The surface that the binder covers is formed by several strands of the target and the loops and helical turns beside them, and it mixes nonpolar side chains with charged ones. The target is a DUF2188 domain-containing protein from Bradyrhizobium, possibly just one domain of it, and the binder is a nanobody. All structures and binding effects described here are computed, and none has been measured.

Target sequence: MTGAGRARGRELAYKMVAERDNEKYSFARESRLLIVAKARVWASEGWRVVITDQDGKAYAPPEFDQLSAA

Starting nanobody: QVQLQESGGGLVQAGGSLRLSCAASGRTYSVLAMGWFRQAPGKEREFVTAISWILGTTNYADSVKGRFTISRDNAKNTAYLQMNSLKPEDTAVYYCAGRDGLSSTTPSDYQYWGQGTQVTVSS

Modelled complex:
């Protein structure tokens, strides 16, 4: 698997958005452990990060443990 | 380690407009939502509006919908409040607030506060 999410469909993934200055990146992973790990690295490098789950609920860094523990 | 500084307050006649700015400095990447609260003499601090930084979603108190607009400039780490059609009941000290989560209408959810800017709307 290349690490890229599927283009579309009912398969739900965790999405992460990272923003700094005028740069914005988004990533999707099926694994909540992988997306949280990636999000923590980006946050440690000074990016604003948010993860959105399959139900549309958004998680900021203080809430990431809710994802990794589940 | 986040400082917020409001600017743009002042005296304006009813029906007029003002634009408030709130510049964030320090560890600005910790600020994921910014908003405005206001406090008139003898009243509790009340929610005016907020924006979630990344998602861009906005929320407005009913009393200001259609008259006030919140926006942000990510490169300047600044939120703006455009206030139009001002009424005497909008007179208050306006406080910028920031938090490390998504936007909230509850003042106690916000960790960072500016010192406030006076807005006075004369009849």
């Amino acid at each position: 698997m290349t690490g890229a999410g599927r283009a579309r469909g009912r398969e739900l993934a965790y999405k992460m958005v990272a923003e700094r200055d005028n740069e914005k990146y988004s990533f999707a992973r099926e694994s909540r452990l992988l997306i949280v790990a990636k999000a923590r690295v980006w946050a440690s490098e000074g990016w604003r990060v948010v993860i959105t789950d399959q139900d549309g609920k958004a998680y900021a860094p203080p809430e990431f443990d809710q994802l990794s523990a589940a | 380690q986040v400082q917020l500084q409001e600017s743009g307050g002042g005296l304006v006649q009813a029906g007029g407009s003002l634009r408030l700015s709130c510049a964030a400095s320090g560890r600005t990447y910790s600020v994921l939502a910014m908003g405005w609260f206001r406090q008139a003499p003898g009243k509790e601090r009340e929610f005016v509006t907020a924006i979630s930084w990344i998602l861009g979603t906005t929320n407005y108190a009913d009393s200001v919908k259609g008259r006030f607009t919140i926006s942000r400039d990510n490169a300047k780490n600044t939120a703006y409040l455009q206030m139009n059609s001002l009424k005497p009941e909008d007179t208050a000290v306006y406080y910028c607030a920031g938090r490390d989560g998504l936007s909230s209408t509850t003042p106690s959810d916000y960790q960072y506060w500016g010192q406030g800017t006076q807005v006075t709307v004369s009849s």

Residues are numbered sequentially along each chain, not by an antibody scheme. Replacements are always in the binder, whose binding loops are CDR1, CDR2 and CDR3. The starting design cannot be placed reliably on the target, so its contacts are unknown.

## Val31→Thr and Gly101→Pro

This variant adds a hydroxyl to CDR1 and puts a rigid proline in place of a flexible glycine in CDR3. Predicted affinity is lower than for the starting design. With no dependable pose for either, contacts cannot explain the difference.

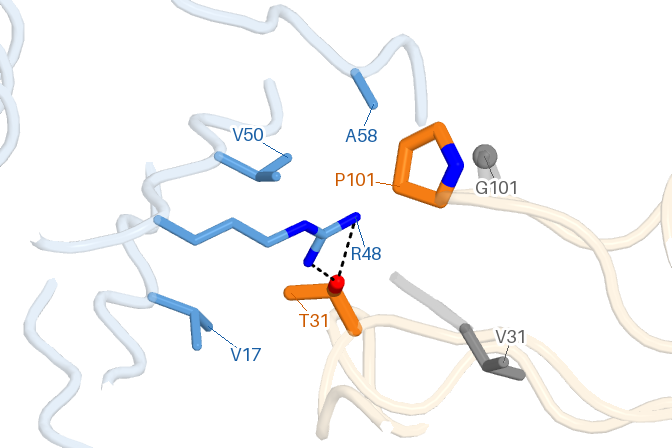
Val31→Thr and Gly101→Pro with target Val17, Arg48, Val50 and Ala58, the old binder overlaid on the new pose, with old side chains gray, new ones orange and target residues blue. These views use one predicted model apiece and draw its polar contacts as dashes; the text counts only contacts that most of the models share.

## Tyr29→Arg and Leu55→Ile

An aromatic residue in CDR1 becomes positively charged, and a CDR2 leucine becomes its isomer. The pair is expected to hurt. Placement stays uncertain, and neither replacement can be singled out.

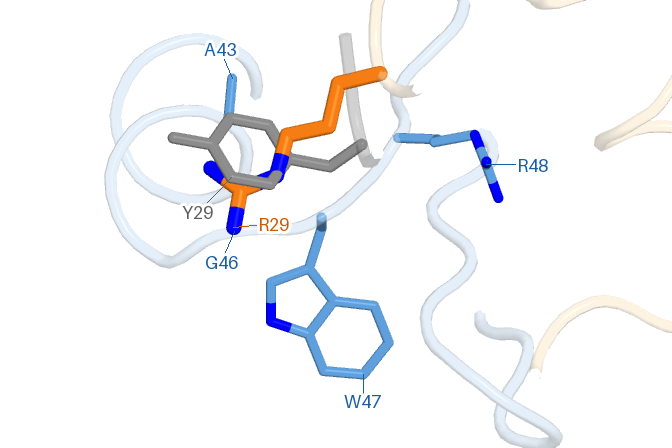
Tyr29→Arg with target Ala43, Gly46, Trp47 and Arg48.

## Val31→Trp

The small CDR1 valine gives way to the bulkiest aromatic side chain. This lowers predicted affinity, though there is no trustworthy pose to show why.

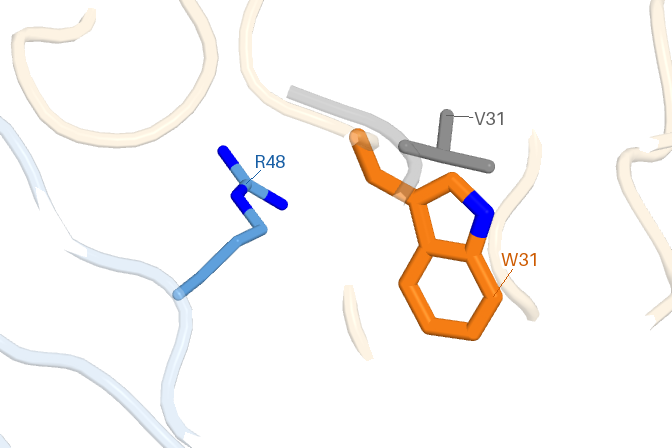
Val31→Trp with target Arg48.

## Tyr29→Gln and Val31→Gln

Both CDR1 positions receive a neutral, polar amide. Together they are expected to hurt, and the binder's position remains unresolved.

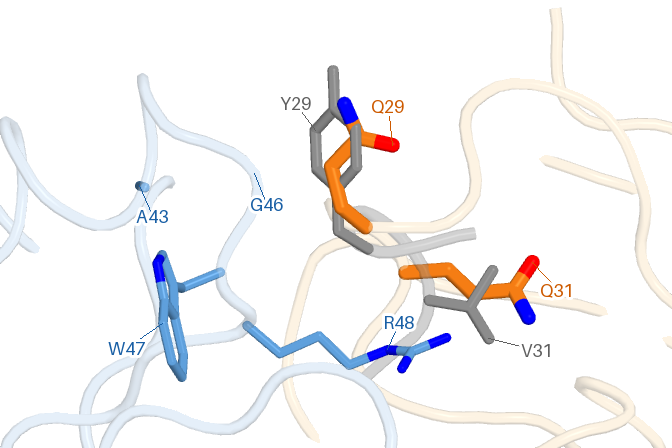
Tyr29→Gln and Val31→Gln with target Ala43, Gly46, Trp47 and Arg48.

## Ile54→Asp and Asp100→Arg

CDR2 gains a negative charge, while one in CDR3 turns positive. Predicted affinity is about the same, still without a reliable pose. The starting sequence remains the best design so far.

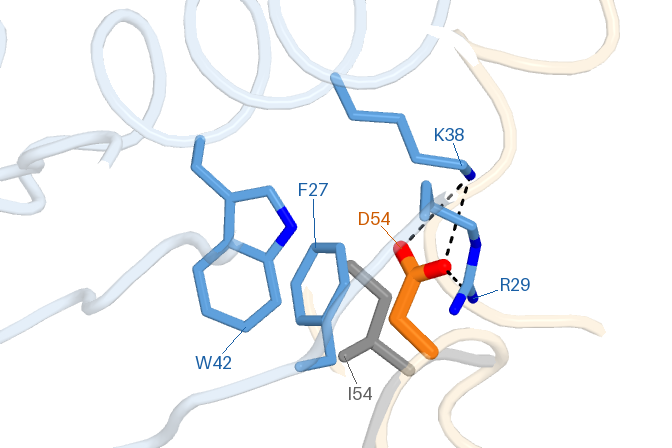
Ile54→Asp with target Phe27, Arg29, Lys38 and Trp42, the old binder overlaid on the new pose.

## Leu102→Phe

A CDR3 leucine, whose contacts are unknown, becomes aromatic. Predicted affinity is higher, making this the best design so far.

The binder now has a credible pose, with Phe102 resting against target Val50, Ala58, Tyr59 and Ala60. A broad, flat ring probably covers this largely nonpolar patch better than a branched leucine can.

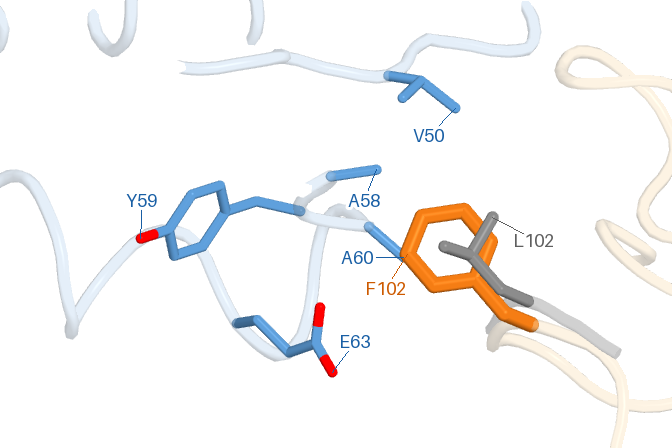
Leu102→Phe with target Val50, Ala58, Tyr59, Ala60 and Glu63.

## Tyr29→Trp

Tyr29 in CDR1 lies against target Gly46, and tryptophan enlarges its ring system. Predicted affinity is essentially unchanged, so the variant is not kept. Trp29 reaches target Trp47 as well as Gly46, but the added contact apparently brings little by itself.

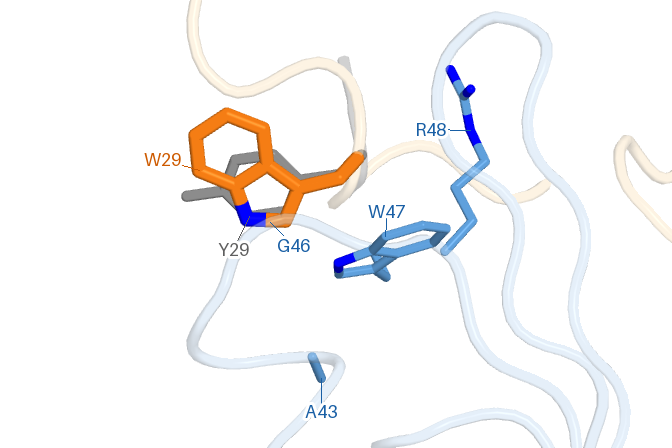
Tyr29→Trp with target Ala43, Gly46, Trp47 and Arg48.

## Tyr29→Trp and Gly101→Ser

The same replacement beside target Gly46 now comes with a serine at CDR3 position 101, where glycine only grazes target Ala60. The combination is expected to help, and both replacements carry forward.

Trp29 again meets target Gly46 and Trp47, while Ser101 forms a hydrogen bond to target Glu63. Because the tryptophan alone makes no clear difference, the serine is the likelier source of the gain, plausibly because its hydroxyl suits the carboxylate. The two could also depend on each other.

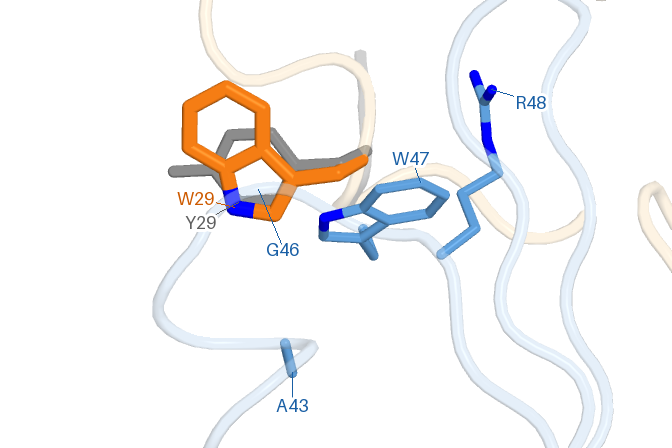
Tyr29→Trp in the paired variant, with target Ala43, Gly46, Trp47 and Arg48.

## Thr28→Ile and Asp100→Arg

Thr28 in CDR1 has a backbone hydrogen bond to target Arg48, and Asp100 in CDR3 sits against target Pro62. Replacing them with isoleucine and arginine gives higher predicted affinity, and both join the best design so far.

Ile28 keeps the backbone bond, and Arg100 just brushes target Ala60, Pro61 and Pro62, so the contacts do not explain the gain. Removing a negative charge in the vicinity of target Glu63 may contribute, but neither replacement is tested alone.

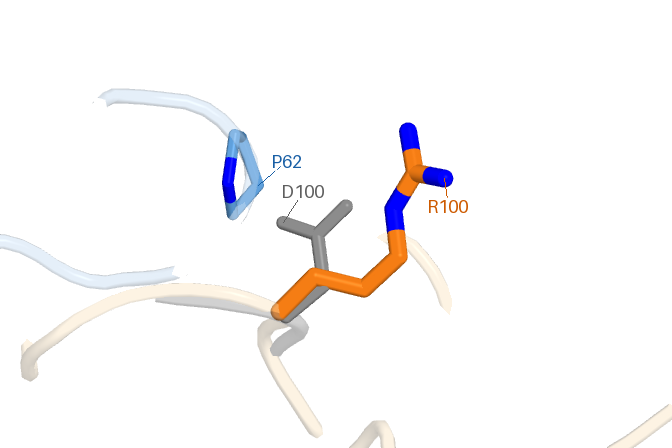
Asp100→Arg with target Pro62.

## Trp29→Phe and Arg100→Ser

Two binder side chains shrink: Trp29, which contacts target Gly46 and Trp47, and Arg100, which skims target Ala60, Pro61 and Pro62. The variant is expected to hurt and is set aside.

Phe29 retains both partners, and Ser100 lightly touches target Ala60 and Pro62. With the contacts so similar, the smaller ring and the lost positive charge are only possible explanations.

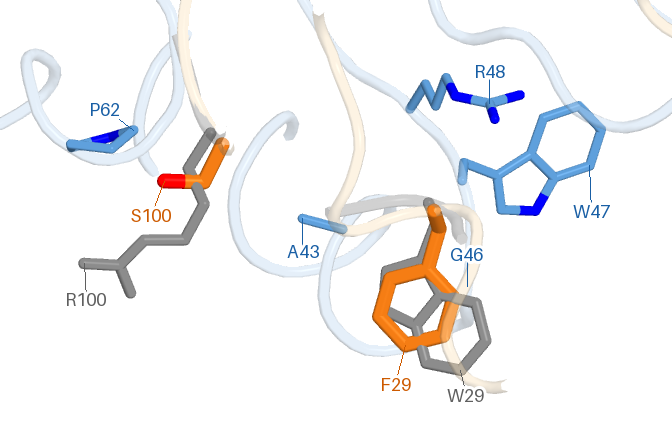
Trp29→Phe and Arg100→Ser with target Ala43, Gly46, Trp47, Arg48 and Pro62.

## Val31→Asp

Val31 in CDR1 bonds to target Arg48 through the backbone, and here it becomes acidic. Predicted affinity is far lower, and the binder can no longer be placed reliably.

A nearby arginine does not guarantee a salt bridge. The carboxylate may instead be partly buried, shedding water without finding a well-placed partner.

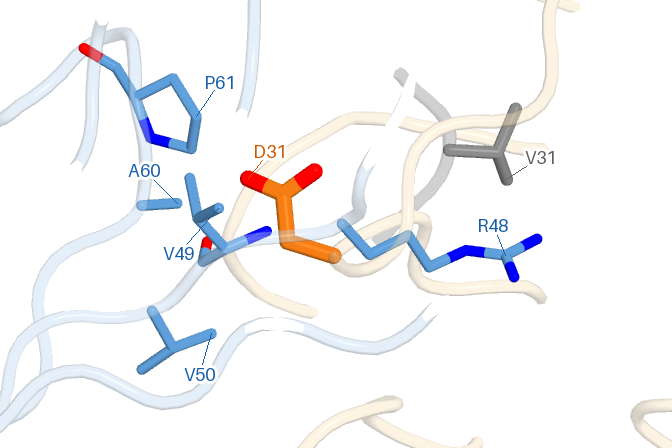
Val31→Asp in an overlay of the two designs, with target Arg48, Val49, Val50, Ala60 and Pro61.

## Val31→Leu and Ser101→Lys

Longer side chains replace Val31, with its backbone bond to target Arg48, and Ser101, the hydrogen-bond partner of target Glu63. This is expected to hurt badly.

Leu31 preserves the backbone bond. Lys101 lies along target Pro62 and Glu63 but makes no hydrogen bond, despite its complementary charge. The loss could reflect that missing bond, crowding at binder position 31, or both.

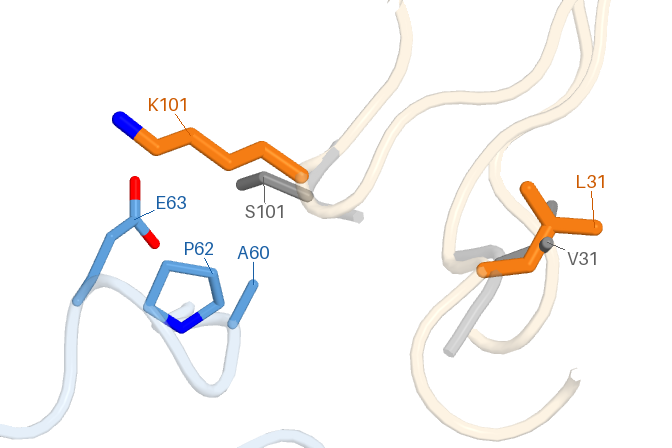
Ser101→Lys and Val31→Leu with target Ala60, Pro62 and Glu63.

## Leu32→Met and Ser103→Ala

Leu32 in CDR1 contacts target Arg48 and Ala60, whereas Ser103 in CDR3 has no consistent partner on the target. With methionine and alanine in their places, predicted affinity is higher, and this becomes the best design so far.

Met32 keeps the leucine's contacts and adds target Pro61, perhaps because its unbranched chain reaches farther. Ala103 makes no lasting contact either, but it could influence the loop's shape, so the credit stays with the pair.

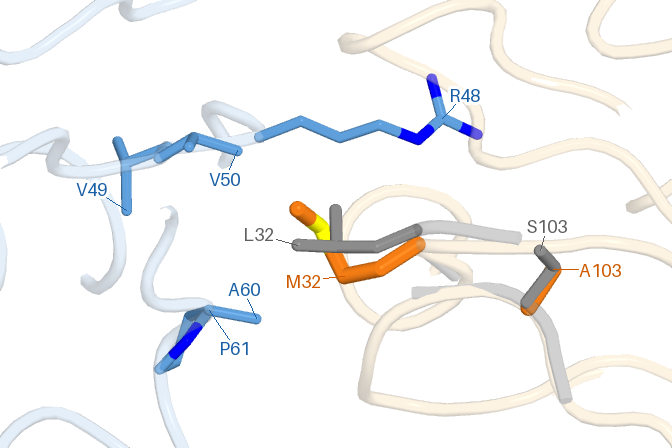
Leu32→Met and Ser103→Ala with target Arg48, Val49, Val50, Ala60 and Pro61.

## Met32→Trp and Ile54→Tyr

Met32 touches target Arg48, Ala60 and Pro61, and Ile54 in CDR2 nestles against target Glu19, Arg48, Val49 and Val50. Making both aromatic leaves predicted affinity much lower. No dependable pose remains, possibly because two large rings cannot fit where the surfaces already meet.

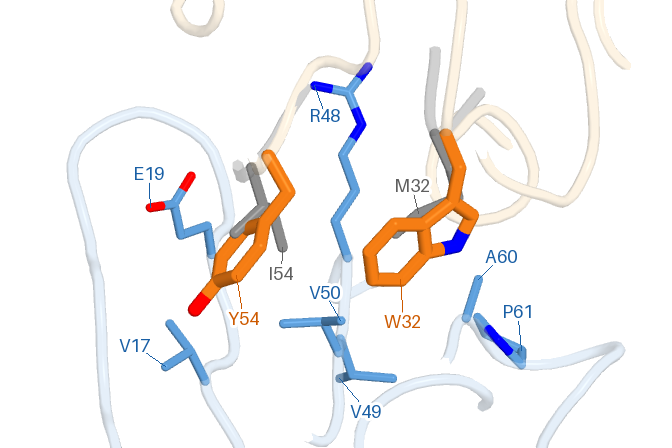
Ile54→Tyr and Met32→Trp with target Val17, Glu19, Arg48, Val49, Val50, Ala60 and Pro61.

## Ile54→Tyr

Tyrosine alone now replaces the isoleucine that contacts target Glu19 and Arg48 through Val50. It is expected to hurt, though less than the preceding pair.

Tyr54 touches only target Val17 and Val50, and binder Met32 loses target Pro61, suggesting that the ring shifts the binder. The comparison also implies that Trp32 adds its own penalty when Tyr54 is present.

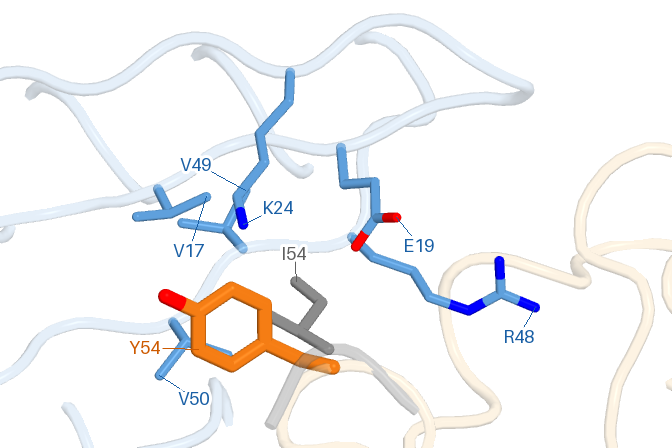
Ile54→Tyr with target Val17, Glu19, Lys24, Arg48, Val49 and Val50.

## Val31→Trp and Phe102→Val

This variant enlarges Val31, backbone-bonded to target Arg48, and shrinks Phe102, which covers target Val50, Ala58, Tyr59 and Ala60. Predicted affinity falls sharply, and the pose becomes uncertain.

Both replacements may contribute. Trp31 is already unfavorable in the starting design, and valine is probably too short to span the patch under the phenylalanine.

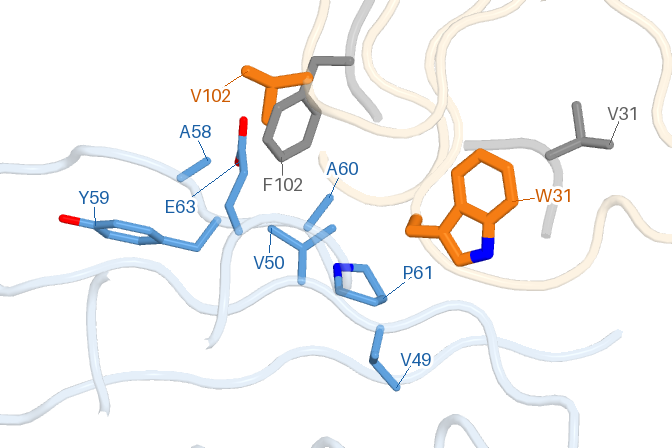
Phe102→Val and Val31→Trp with target Val49, Val50, Ala58, Tyr59, Ala60, Pro61 and Glu63.

## Trp29→Tyr and Phe102→Leu

Two starting residues return, displacing Trp29, now touching only target Gly46, and Phe102, on target Val50 and Ala58 through Ala60. The reversal is expected to hurt greatly.

Tyr29 contacts target Arg20, Gly46 and Arg48 and hydrogen-bonds to the backbone and side chain of target Asp21. Binder Leu55 also settles against target Val50. However, Leu102 retains only target Ala58, and binder Met32 loses target Pro61. Given the earlier single replacements at these positions, losing the phenylalanine is probably the main cost, which the new hydrogen bonds do not repay.

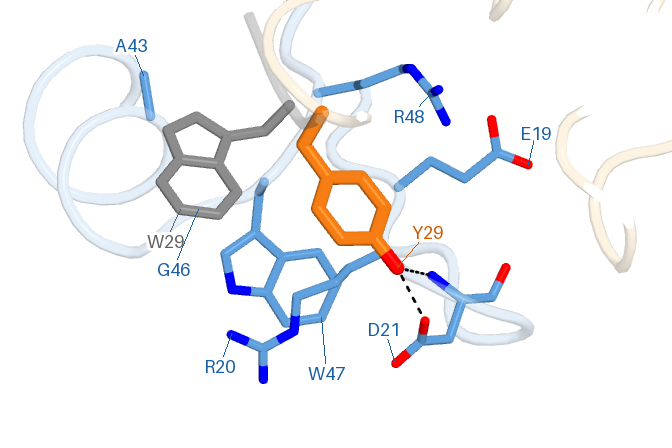
Trp29→Tyr with target Glu19, Arg20, Asp21, Ala43, Gly46, Trp47 and Arg48.

## Ile54→Asn and Leu55→Asp

Two CDR2 residues turn polar: Ile54, set against target Glu19 and Arg48 through Val50, and Leu55, in glancing contact with target Val50 and Ala58. Predicted affinity is lower.

Asn54 hardly reaches target Val50, and Asp55 has no stable contact. Lost nonpolar packing is a likely cause, although the added charge may also matter.

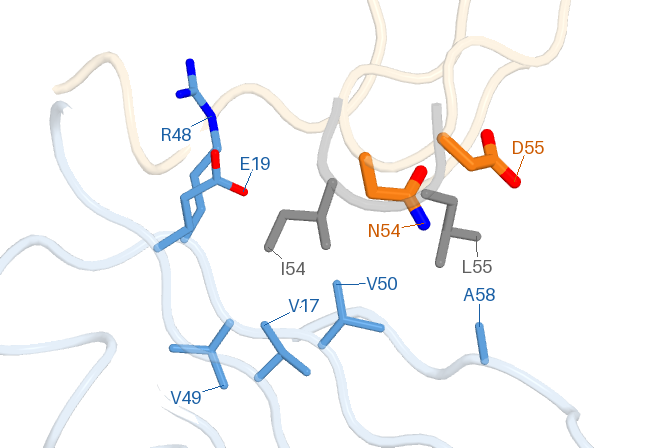
Ile54→Asn and Leu55→Asp with target Val17, Glu19, Arg48, Val49, Val50 and Ala58.

## The resulting design

The overall best design carries Thr28→Ile, Tyr29→Trp, Leu32→Met, Asp100→Arg, Gly101→Ser, Leu102→Phe and Ser103→Ala. Its predicted affinity is far higher than that of the starting design, and its interface is modelled with moderate confidence.

Final sequence: QVQLQESGGGLVQAGGSLRLSCAASGRIWSVMAMGWFRQAPGKEREFVTAISWILGTTNYADSVKGRFTISRDNAKNTAYLQMNSLKPEDTAVYYCAGRRSFASTTPSDYQYWGQGTQVTVSS

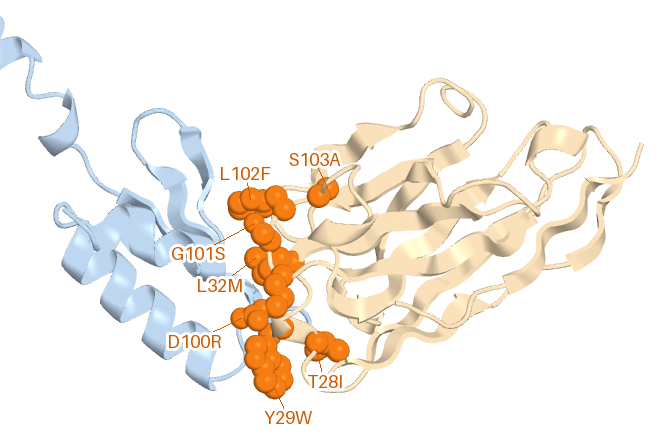
The whole final complex, with the target pale blue, the binder pale orange and side chains that differ from the start as orange spheres.

## What this target wants

The predictions favor nonpolar packing around target Val50 and Ala60, supported by hydrogen bonds. The clearest preference is phenylalanine at binder position 102, covering target Val50 and Ala58 through Ala60. Beside it, a small hydrogen-bond donor, Ser101, suits target Glu63. Aliphatic side chains are favored at binder positions 54 and 32, although the support for Met32, as for Ile28 and Arg100, comes from paired replacements. At binder position 29, tyrosine and tryptophan fare similarly against target Gly46 when compared directly.

Target Arg48 is a hub of the modelled interface. It takes backbone hydrogen bonds from binder Ile28 and Val31, bonds to framework Asn77, and contacts binder Met32, Trp53 and Ile54. Framework Asn74 adds bonds to target Glu19 and the backbone of target Asp21. No variant tests Trp53 or either asparagine.

The predictions favor keeping valine at binder position 31, since every variant that changes it fares worse. They disfavor tyrosine at 54 and a smaller aliphatic residue at 102. On the evidence of paired replacements, they also count against tryptophan at 32, lysine at 101, and polar residues at both 54 and 55.